# A minibinder for a Sphingomonas LprI-like protein

How does a small protein grip a surface where charged groups sit beside greasy ones? The target, a lysozyme inhibitor LprI-like N-terminal domain-containing protein from Sphingomonas, presents a largely helical site mixing carboxylates, arginines and aromatic rings. Covering a ring sheds water favorably, but covering a charge is costly unless a polar partner replaces that water.

Target sequence, possibly one domain of the protein: MVDKAREACIMFNGLMLAAMIFAGAPAMGQDAKQAFPPSYFVCVRQAKARFSKNEVRRDAAEENCAEDAFERRELILNATYESLRDSLPLERRTRLITLQRAWSNATEDKCWDQTARDRAEPYYVILYACKLIETDQRITWLRAQTHSGRSERRP

Starting binder, 69 residues: MFLDLLDDLDDFSDEEIFQLAREAREEFRSSERYREYRDTSFFNVREFKREFLEFARRFLEEERRRRRR

All structures and binding outcomes here are computed rather than measured, and may be mistaken. Each trial is compared with the parent, the best design so far. Replacements are always in the binder, and the residues they touch belong to the target.

## Helices 3 and 4 and their linking loop

Trial 1. In helix 4, Arg46 forms a salt bridge with target Glu71. Is p.Arg46Glu predicted to outperform the parent at binding?

Result: No, they perform alike, and the parent stays. Glu46 puts like charges together, while binder Phe43 gains packing on Glu108 and loses a backbone hydrogen bond to Asn78. The salt bridge appears dispensable.

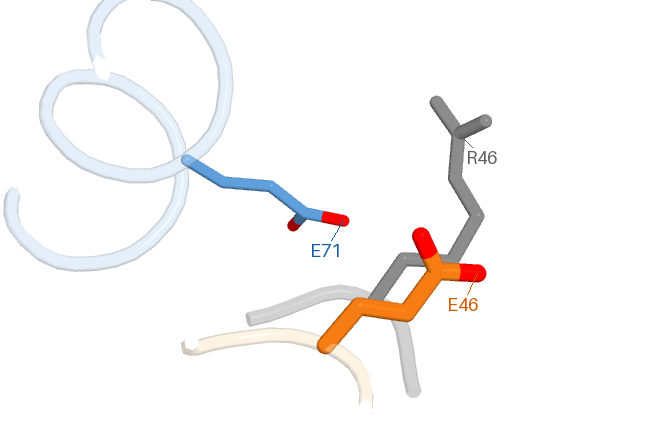
Close-up of p.Arg46Glu near target Glu71, with the old side chain gray, the new one orange and target residues blue. Dashes in these pictures mark polar contacts in a single prediction; the text counts only contacts that most of the models share.

Trial 2. Tyr34, in helix 3, hydrogen-bonds to target Glu108. How would you characterise the predicted outcome of p.Tyr34Pro?

Result: Greatly impaired binding, with no reliable pose. Proline removes the hydroxyl and may also disrupt the helix.

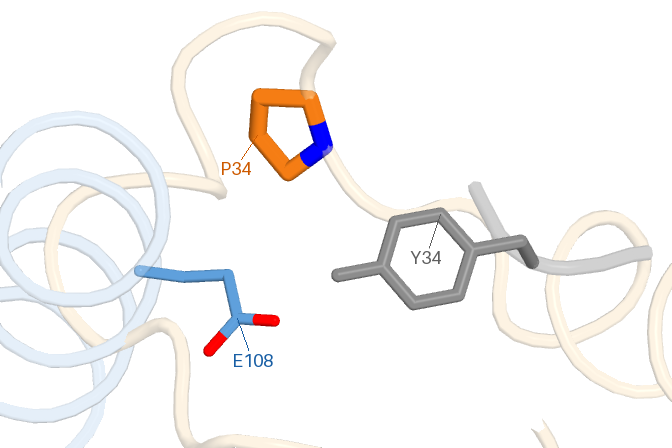
p.Tyr34Pro overlaid on the parent's pose, with target Glu108.

Trial 3. Loop residue Phe43 rests on target Phe70, Glu74, Leu77 and Trp103, and its backbone hydrogen-bonds to Asn78. Is p.Phe43Leu positive, negative or null for predicted affinity?

Result: Positive, most likely, and it is carried forward. Leu43 only grazes Glu74, so the contacts do not explain the gain.

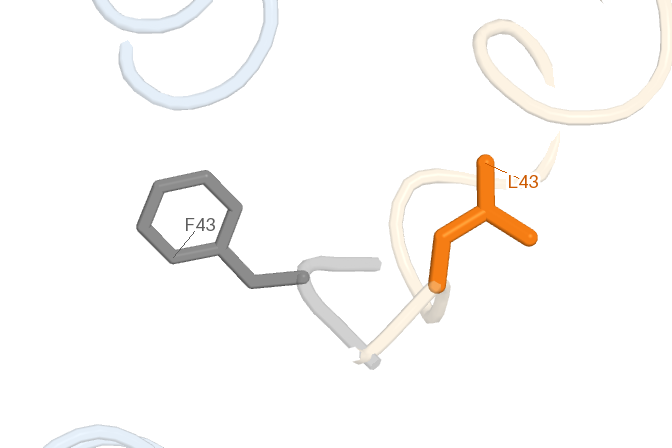
p.Phe43Leu with the old binder overlaid on the new pose and no target residue near enough to draw.

## Helix 2 and the target's acidic patch

Trial 4. Asp14, in helix 2, hydrogen-bonds to target Asn54, packs on Val56 and Arg57, and pairs with Arg57's charge. In the loop, Ser41 brushes Arg101, and Asn44 brushes Glu74 and Asn78. Is predicted binding enhanced by p.Asp14Ala + p.Ser41Arg + p.Asn44Phe?

Result: No, sharply diminished, and the pose is uncertain. Losing Asp14's polar contacts is a plausible cause, though any of these replacements could contribute.

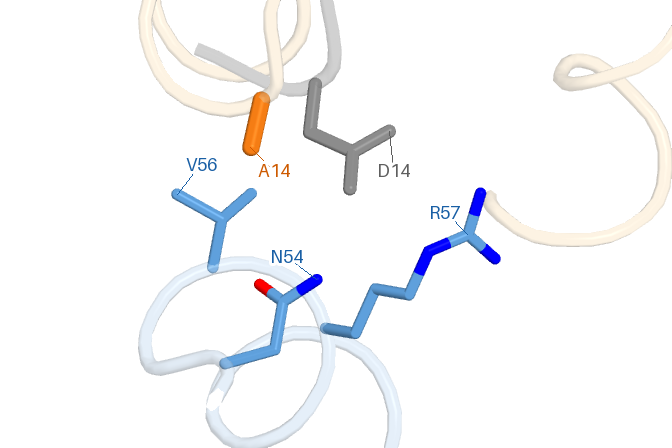
p.Asp14Ala overlaid on the parent's pose, with target Asn54, Val56 and Arg57.

Trial 5. Asn44 lightly touches target Glu74 and Asn78. In helix 4, Val45 packs on Phe70 and Glu71 with a backbone hydrogen bond to Glu74, and Lys49 pairs with Glu67. Would p.Asn44Gln + p.Val45Glu + p.Lys49Arg be a stronger or weaker candidate?

Result: Stronger, the prediction suggests, and it becomes the parent. Gln44 hydrogen-bonds to Asn78. Glu45 hydrogen-bonds to Tyr128 and pairs with Lys131, despite lying near the like charge of Glu67. Arg49 forms salt bridges with Glu67, Asp68 and Glu71. Longer reach may help, but the credit cannot be divided.

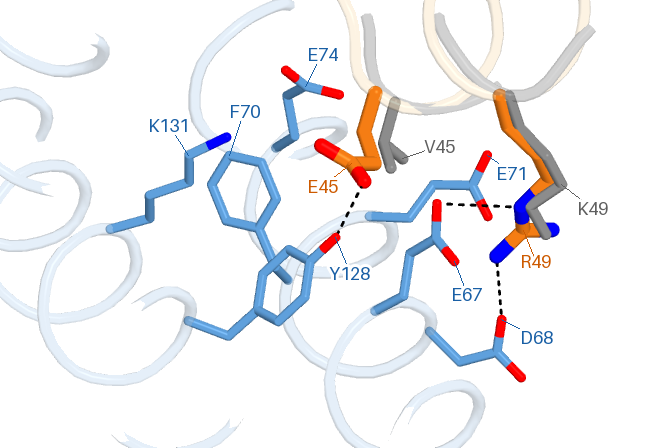
p.Val45Glu + p.Lys49Arg with target Glu67, Asp68, Glu71, Tyr128 and Lys131.

Trial 6. Asp14 engages target Asn54, Val56 and Arg57, Glu45 reaches Tyr128 and Lys131, and Arg49 meets the acidic patch. Is p.Asp14Leu + p.Glu45Asp + p.Arg49Tyr expected to outperform the parent?

Result: No, it underperforms badly, without a dependable pose. Removing charges at 14 and 49 while shortening residue 45 may undo several salt bridges together.

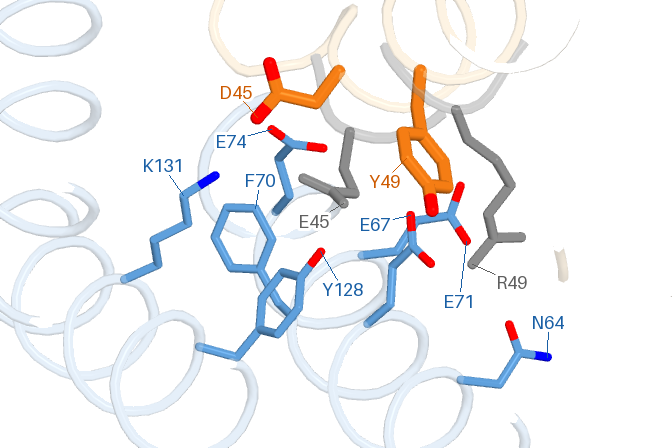
p.Glu45Asp + p.Arg49Tyr overlaid on the parent's pose, with target Glu67, Glu71, Tyr128 and Lys131.

Trial 7. Arg25, in helix 2, pairs with target Glu63, packs on Trp112 and Tyr123, and hydrogen-bonds to Tyr123. Arg38, in helix 3, bonds to Asn105 and Asp109. Loop residue Phe42 lies against Tyr81, Gln100 and Arg101. What outcome is predicted for p.Arg25Leu + p.Arg38Asn + p.Phe42His?

Result: Severely impaired binding, with no trustworthy pose. Asparagine lacks arginine's reach and charge, and histidine is more polar than phenylalanine, but no single cause is isolated.

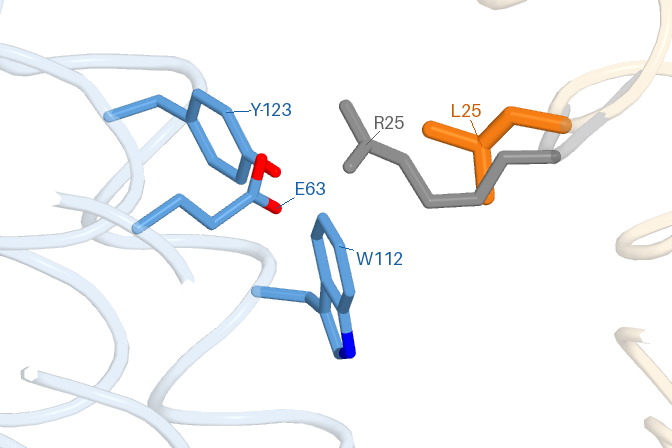
p.Arg25Leu overlaid on the parent's pose, with target Glu63, Trp112 and Tyr123.

Trial 8. Phe42 packs on target Tyr81, Gln100 and Arg101, Glu45 bonds to Tyr128 and Lys131, and Arg46 skims Glu71 and Glu74. Does p.Phe42Trp + p.Glu45Arg + p.Arg46Ala rate as positive, negative or null for computed affinity?

Result: Strongly negative, most likely. Trp42 loses Arg101, neither Arg45 nor Ala46 holds a lasting contact, and binder Gln44 releases Asn78. Arginine may be ill suited beside target Lys131, though the enlarged ring could also matter.

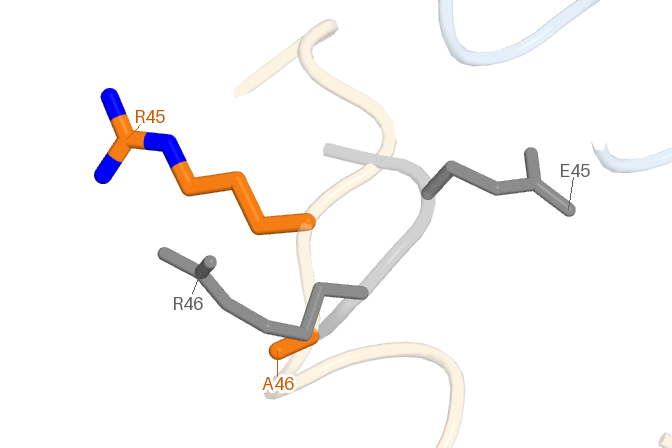
p.Glu45Arg + p.Arg46Ala with the old binder overlaid on the new pose and no target residue near enough to draw.

Trial 9. Ser30 (helix 2) and Tyr37 (helix 3) have no stable target contact. Glu45 bonds to Tyr128 and Lys131 and sits close to Glu67. Does p.Ser30Gly + p.Tyr37Met + p.Glu45Gln enhance predicted binding?

Result: Yes, and this becomes the parent. Gln45 gives up Lys131 but keeps the Tyr128 hydrogen bond and Phe70 packing, while binder Tyr34 and Arg38 gain packing on Glu108. A neutral amide plausibly relieves repulsion from Glu67. Gly30 and Met37 make no stable contact but could act through the fold.

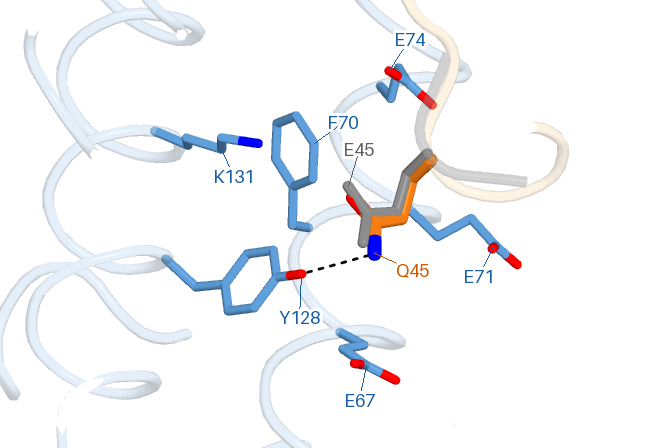
p.Glu45Gln with target Glu67, Phe70, Tyr128 and Lys131.

## Around target Asn78, Glu108 and Trp112

Trial 10. Asp39, in helix 3, just brushes target Arg101. Would p.Asp39Pro make a stronger or weaker candidate?

Result: Weaker in the model, so the parent stays. Pro39 grazes Arg101 and Asn105, while binder Gln44 and Arg46 lose hydrogen bonds to Asn78 and Glu71. Proline may reshape the adjoining loop.

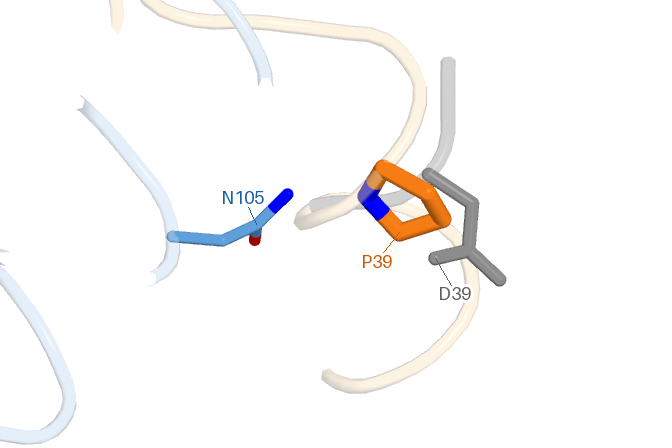
p.Asp39Pro with target Asn105.

Trial 11. Arg29, in helix 2, lies against target Trp112. Is p.Arg29Trp predicted to outperform the parent?

Result: No, it falls far behind. Trp29 still packs on Trp112, but binder Met1, Tyr34 and Gln44 lose contacts with Asn64, Glu108 and Asn78. The rigid ring may shift the binder, or forfeit a cation–π attraction.

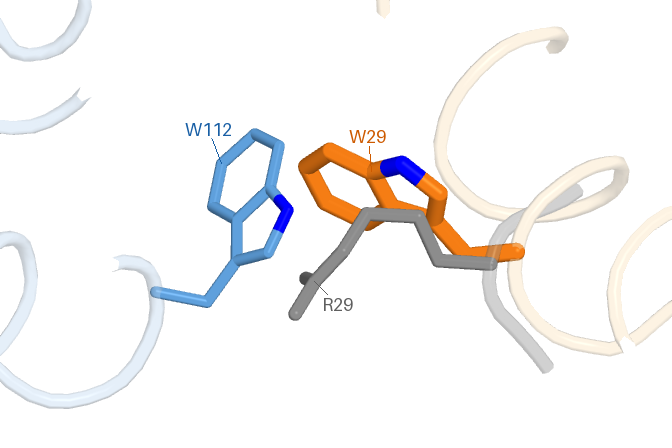
p.Arg29Trp with target Trp112.

Trial 12. Gln44 packs on target Glu74 and hydrogen-bonds to Asn78. How does p.Gln44Lys affect modelled binding?

Result: Binding is impaired. Lys44 only skims both residues and forms no salt bridge with Glu74. An amide that reaches Asn78 seems more useful than a positive charge.

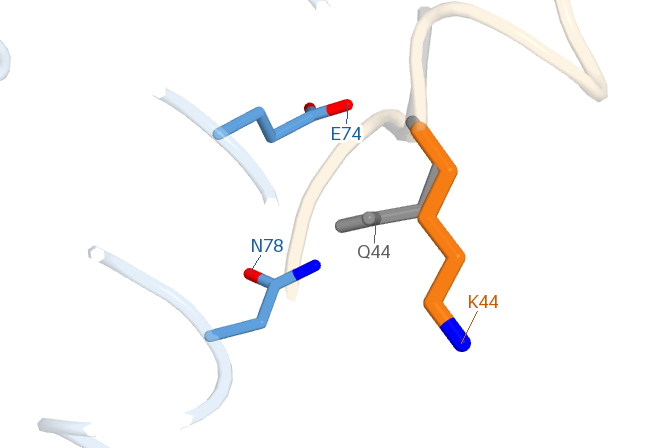
p.Gln44Lys with target Glu74 and Asn78.

Trial 13. Asp7, in helix 1, pairs with target Arg57. Tyr34 hydrogen-bonds to Glu108, and Arg38 engages Asn105, Glu108 and Asp109. Is p.Asp7Asn + p.Tyr34Gln + p.Arg38Lys positive, negative or null for expected affinity?

Result: Very negative, most likely. Asn7 trades the salt bridge for a hydrogen bond, and Gln34 makes no lasting contact. Lys38 keeps Asp109 but loses Glu108 and part of the bonding to Asn105. Similar side chains may fail to reproduce this network, though their effects cannot be separated.

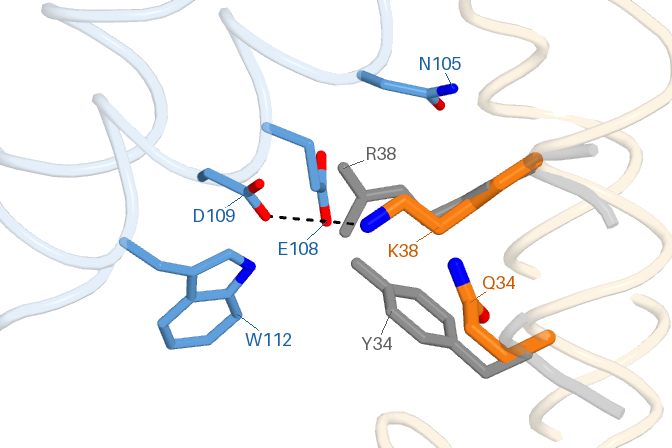
p.Tyr34Gln + p.Arg38Lys with target Asn105, Glu108, Asp109 and Trp112.

Trial 14. Gln44 still touches target Glu74 and bonds to Asn78. Is computed binding enhanced by p.Gln44Ala?

Result: No, diminished. Ala44 merely grazes Glu74, and binder Tyr34, Arg38 and Arg49 lose packing contacts. As with lysine, the missing amide is the likely reason.

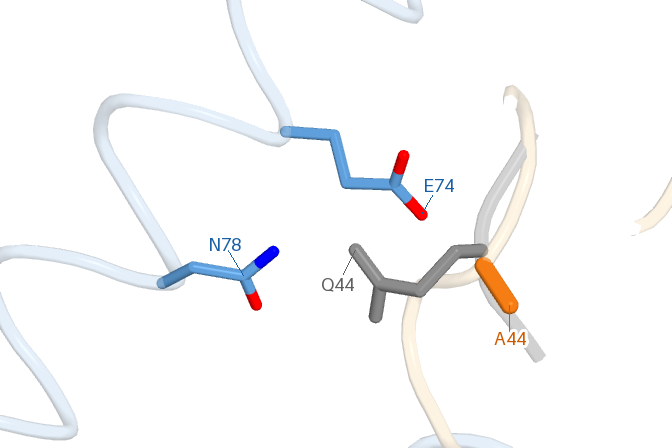
p.Gln44Ala with target Glu74 and Asn78.

Trial 15. Leu3, in helix 1, covers target Ala60 and Ala61, Tyr34 holds Glu108, and Ser41 brushes Arg101. Would p.Leu3Ala + p.Tyr34Asn + p.Ser41Val be a stronger or weaker candidate?

Result: Much weaker by prediction, with an unresolved pose. Shorter side chains at 3 and 34 probably fall short of their partners, and Val41 may also contribute.

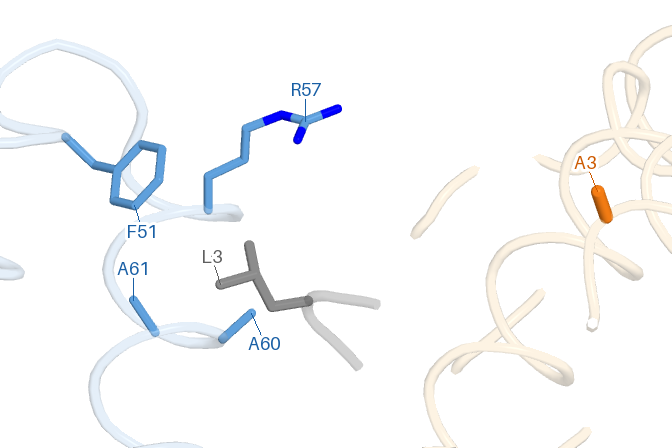
p.Leu3Ala overlaid on the parent's pose, with target Phe51, Arg57, Ala60 and Ala61.

Trial 16. Arg25 packs on target Trp112 and Tyr123 and hydrogen-bonds to the latter. Is p.Arg25Leu alone predicted to outperform the parent?

Result: Yes, it outperforms and is kept. Leu25 packs on Trp112, binder Arg22 takes over Tyr123, and Gln45 gains a hydrogen bond to Glu67, although Arg49 loses Asp68. Leucine may cover the ring without the cost of burying a charge. This points to the other replacements in trial 7, although that parent differed.

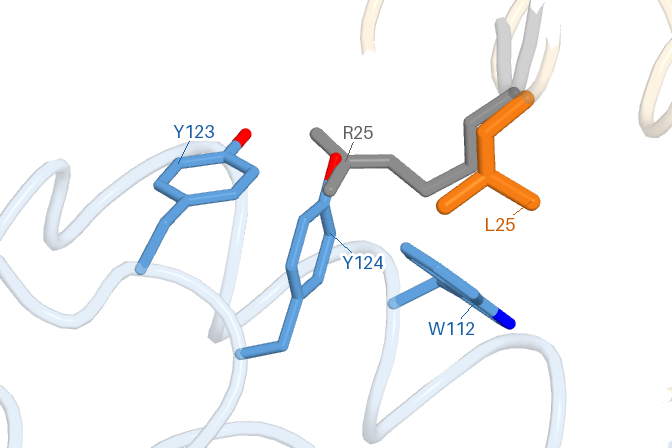
p.Arg25Leu with target Trp112, Tyr123 and Tyr124.

## The whole interface

The best design carries p.Arg25Leu + p.Ser30Gly + p.Tyr37Met + p.Phe43Leu + p.Asn44Gln + p.Val45Gln + p.Lys49Arg. It is predicted to bind far better than the start, with a confidently modelled interface.

Its sequence: MFLDLLDDLDDFSDEEIFQLAREALEEFRGSERYREMRDTSFLQQREFRREFLEFARRFLEEERRRRRR

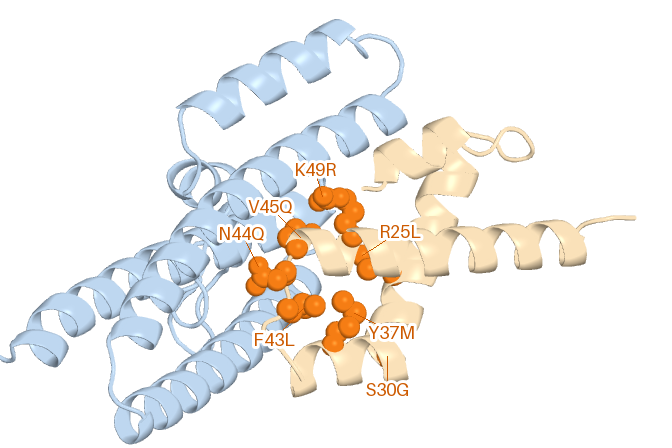
The final complex, with the target pale blue, the binder pale orange and side chains that differ from the start as orange spheres.

The predictions favor acidic binder residues at 7 and 14 beside target Arg57, with Leu3 and Phe18 covering nearby nonpolar surface. Target Trp112 suits Leu25 and Arg29. Tyr34 and Arg38 supply hydrogen-bond donors around Asn105, Glu108 and Asp109. The loop favors Phe42 against Tyr81, leucine over phenylalanine at 43, and glutamine at 44 to reach Asn78. The acidic patch suits a neutral Gln45 and a positive Arg49. Support for positions 3, 7, 14, 38, 42, 45 and 49 comes from contacts and combined replacements, and for 18 from contacts alone.

The same predictions discourage proline at 34 or 39, tryptophan at 29, lysine or alanine at 44 and, more tentatively, arginine at 45 or shorter side chains at 34 and 38.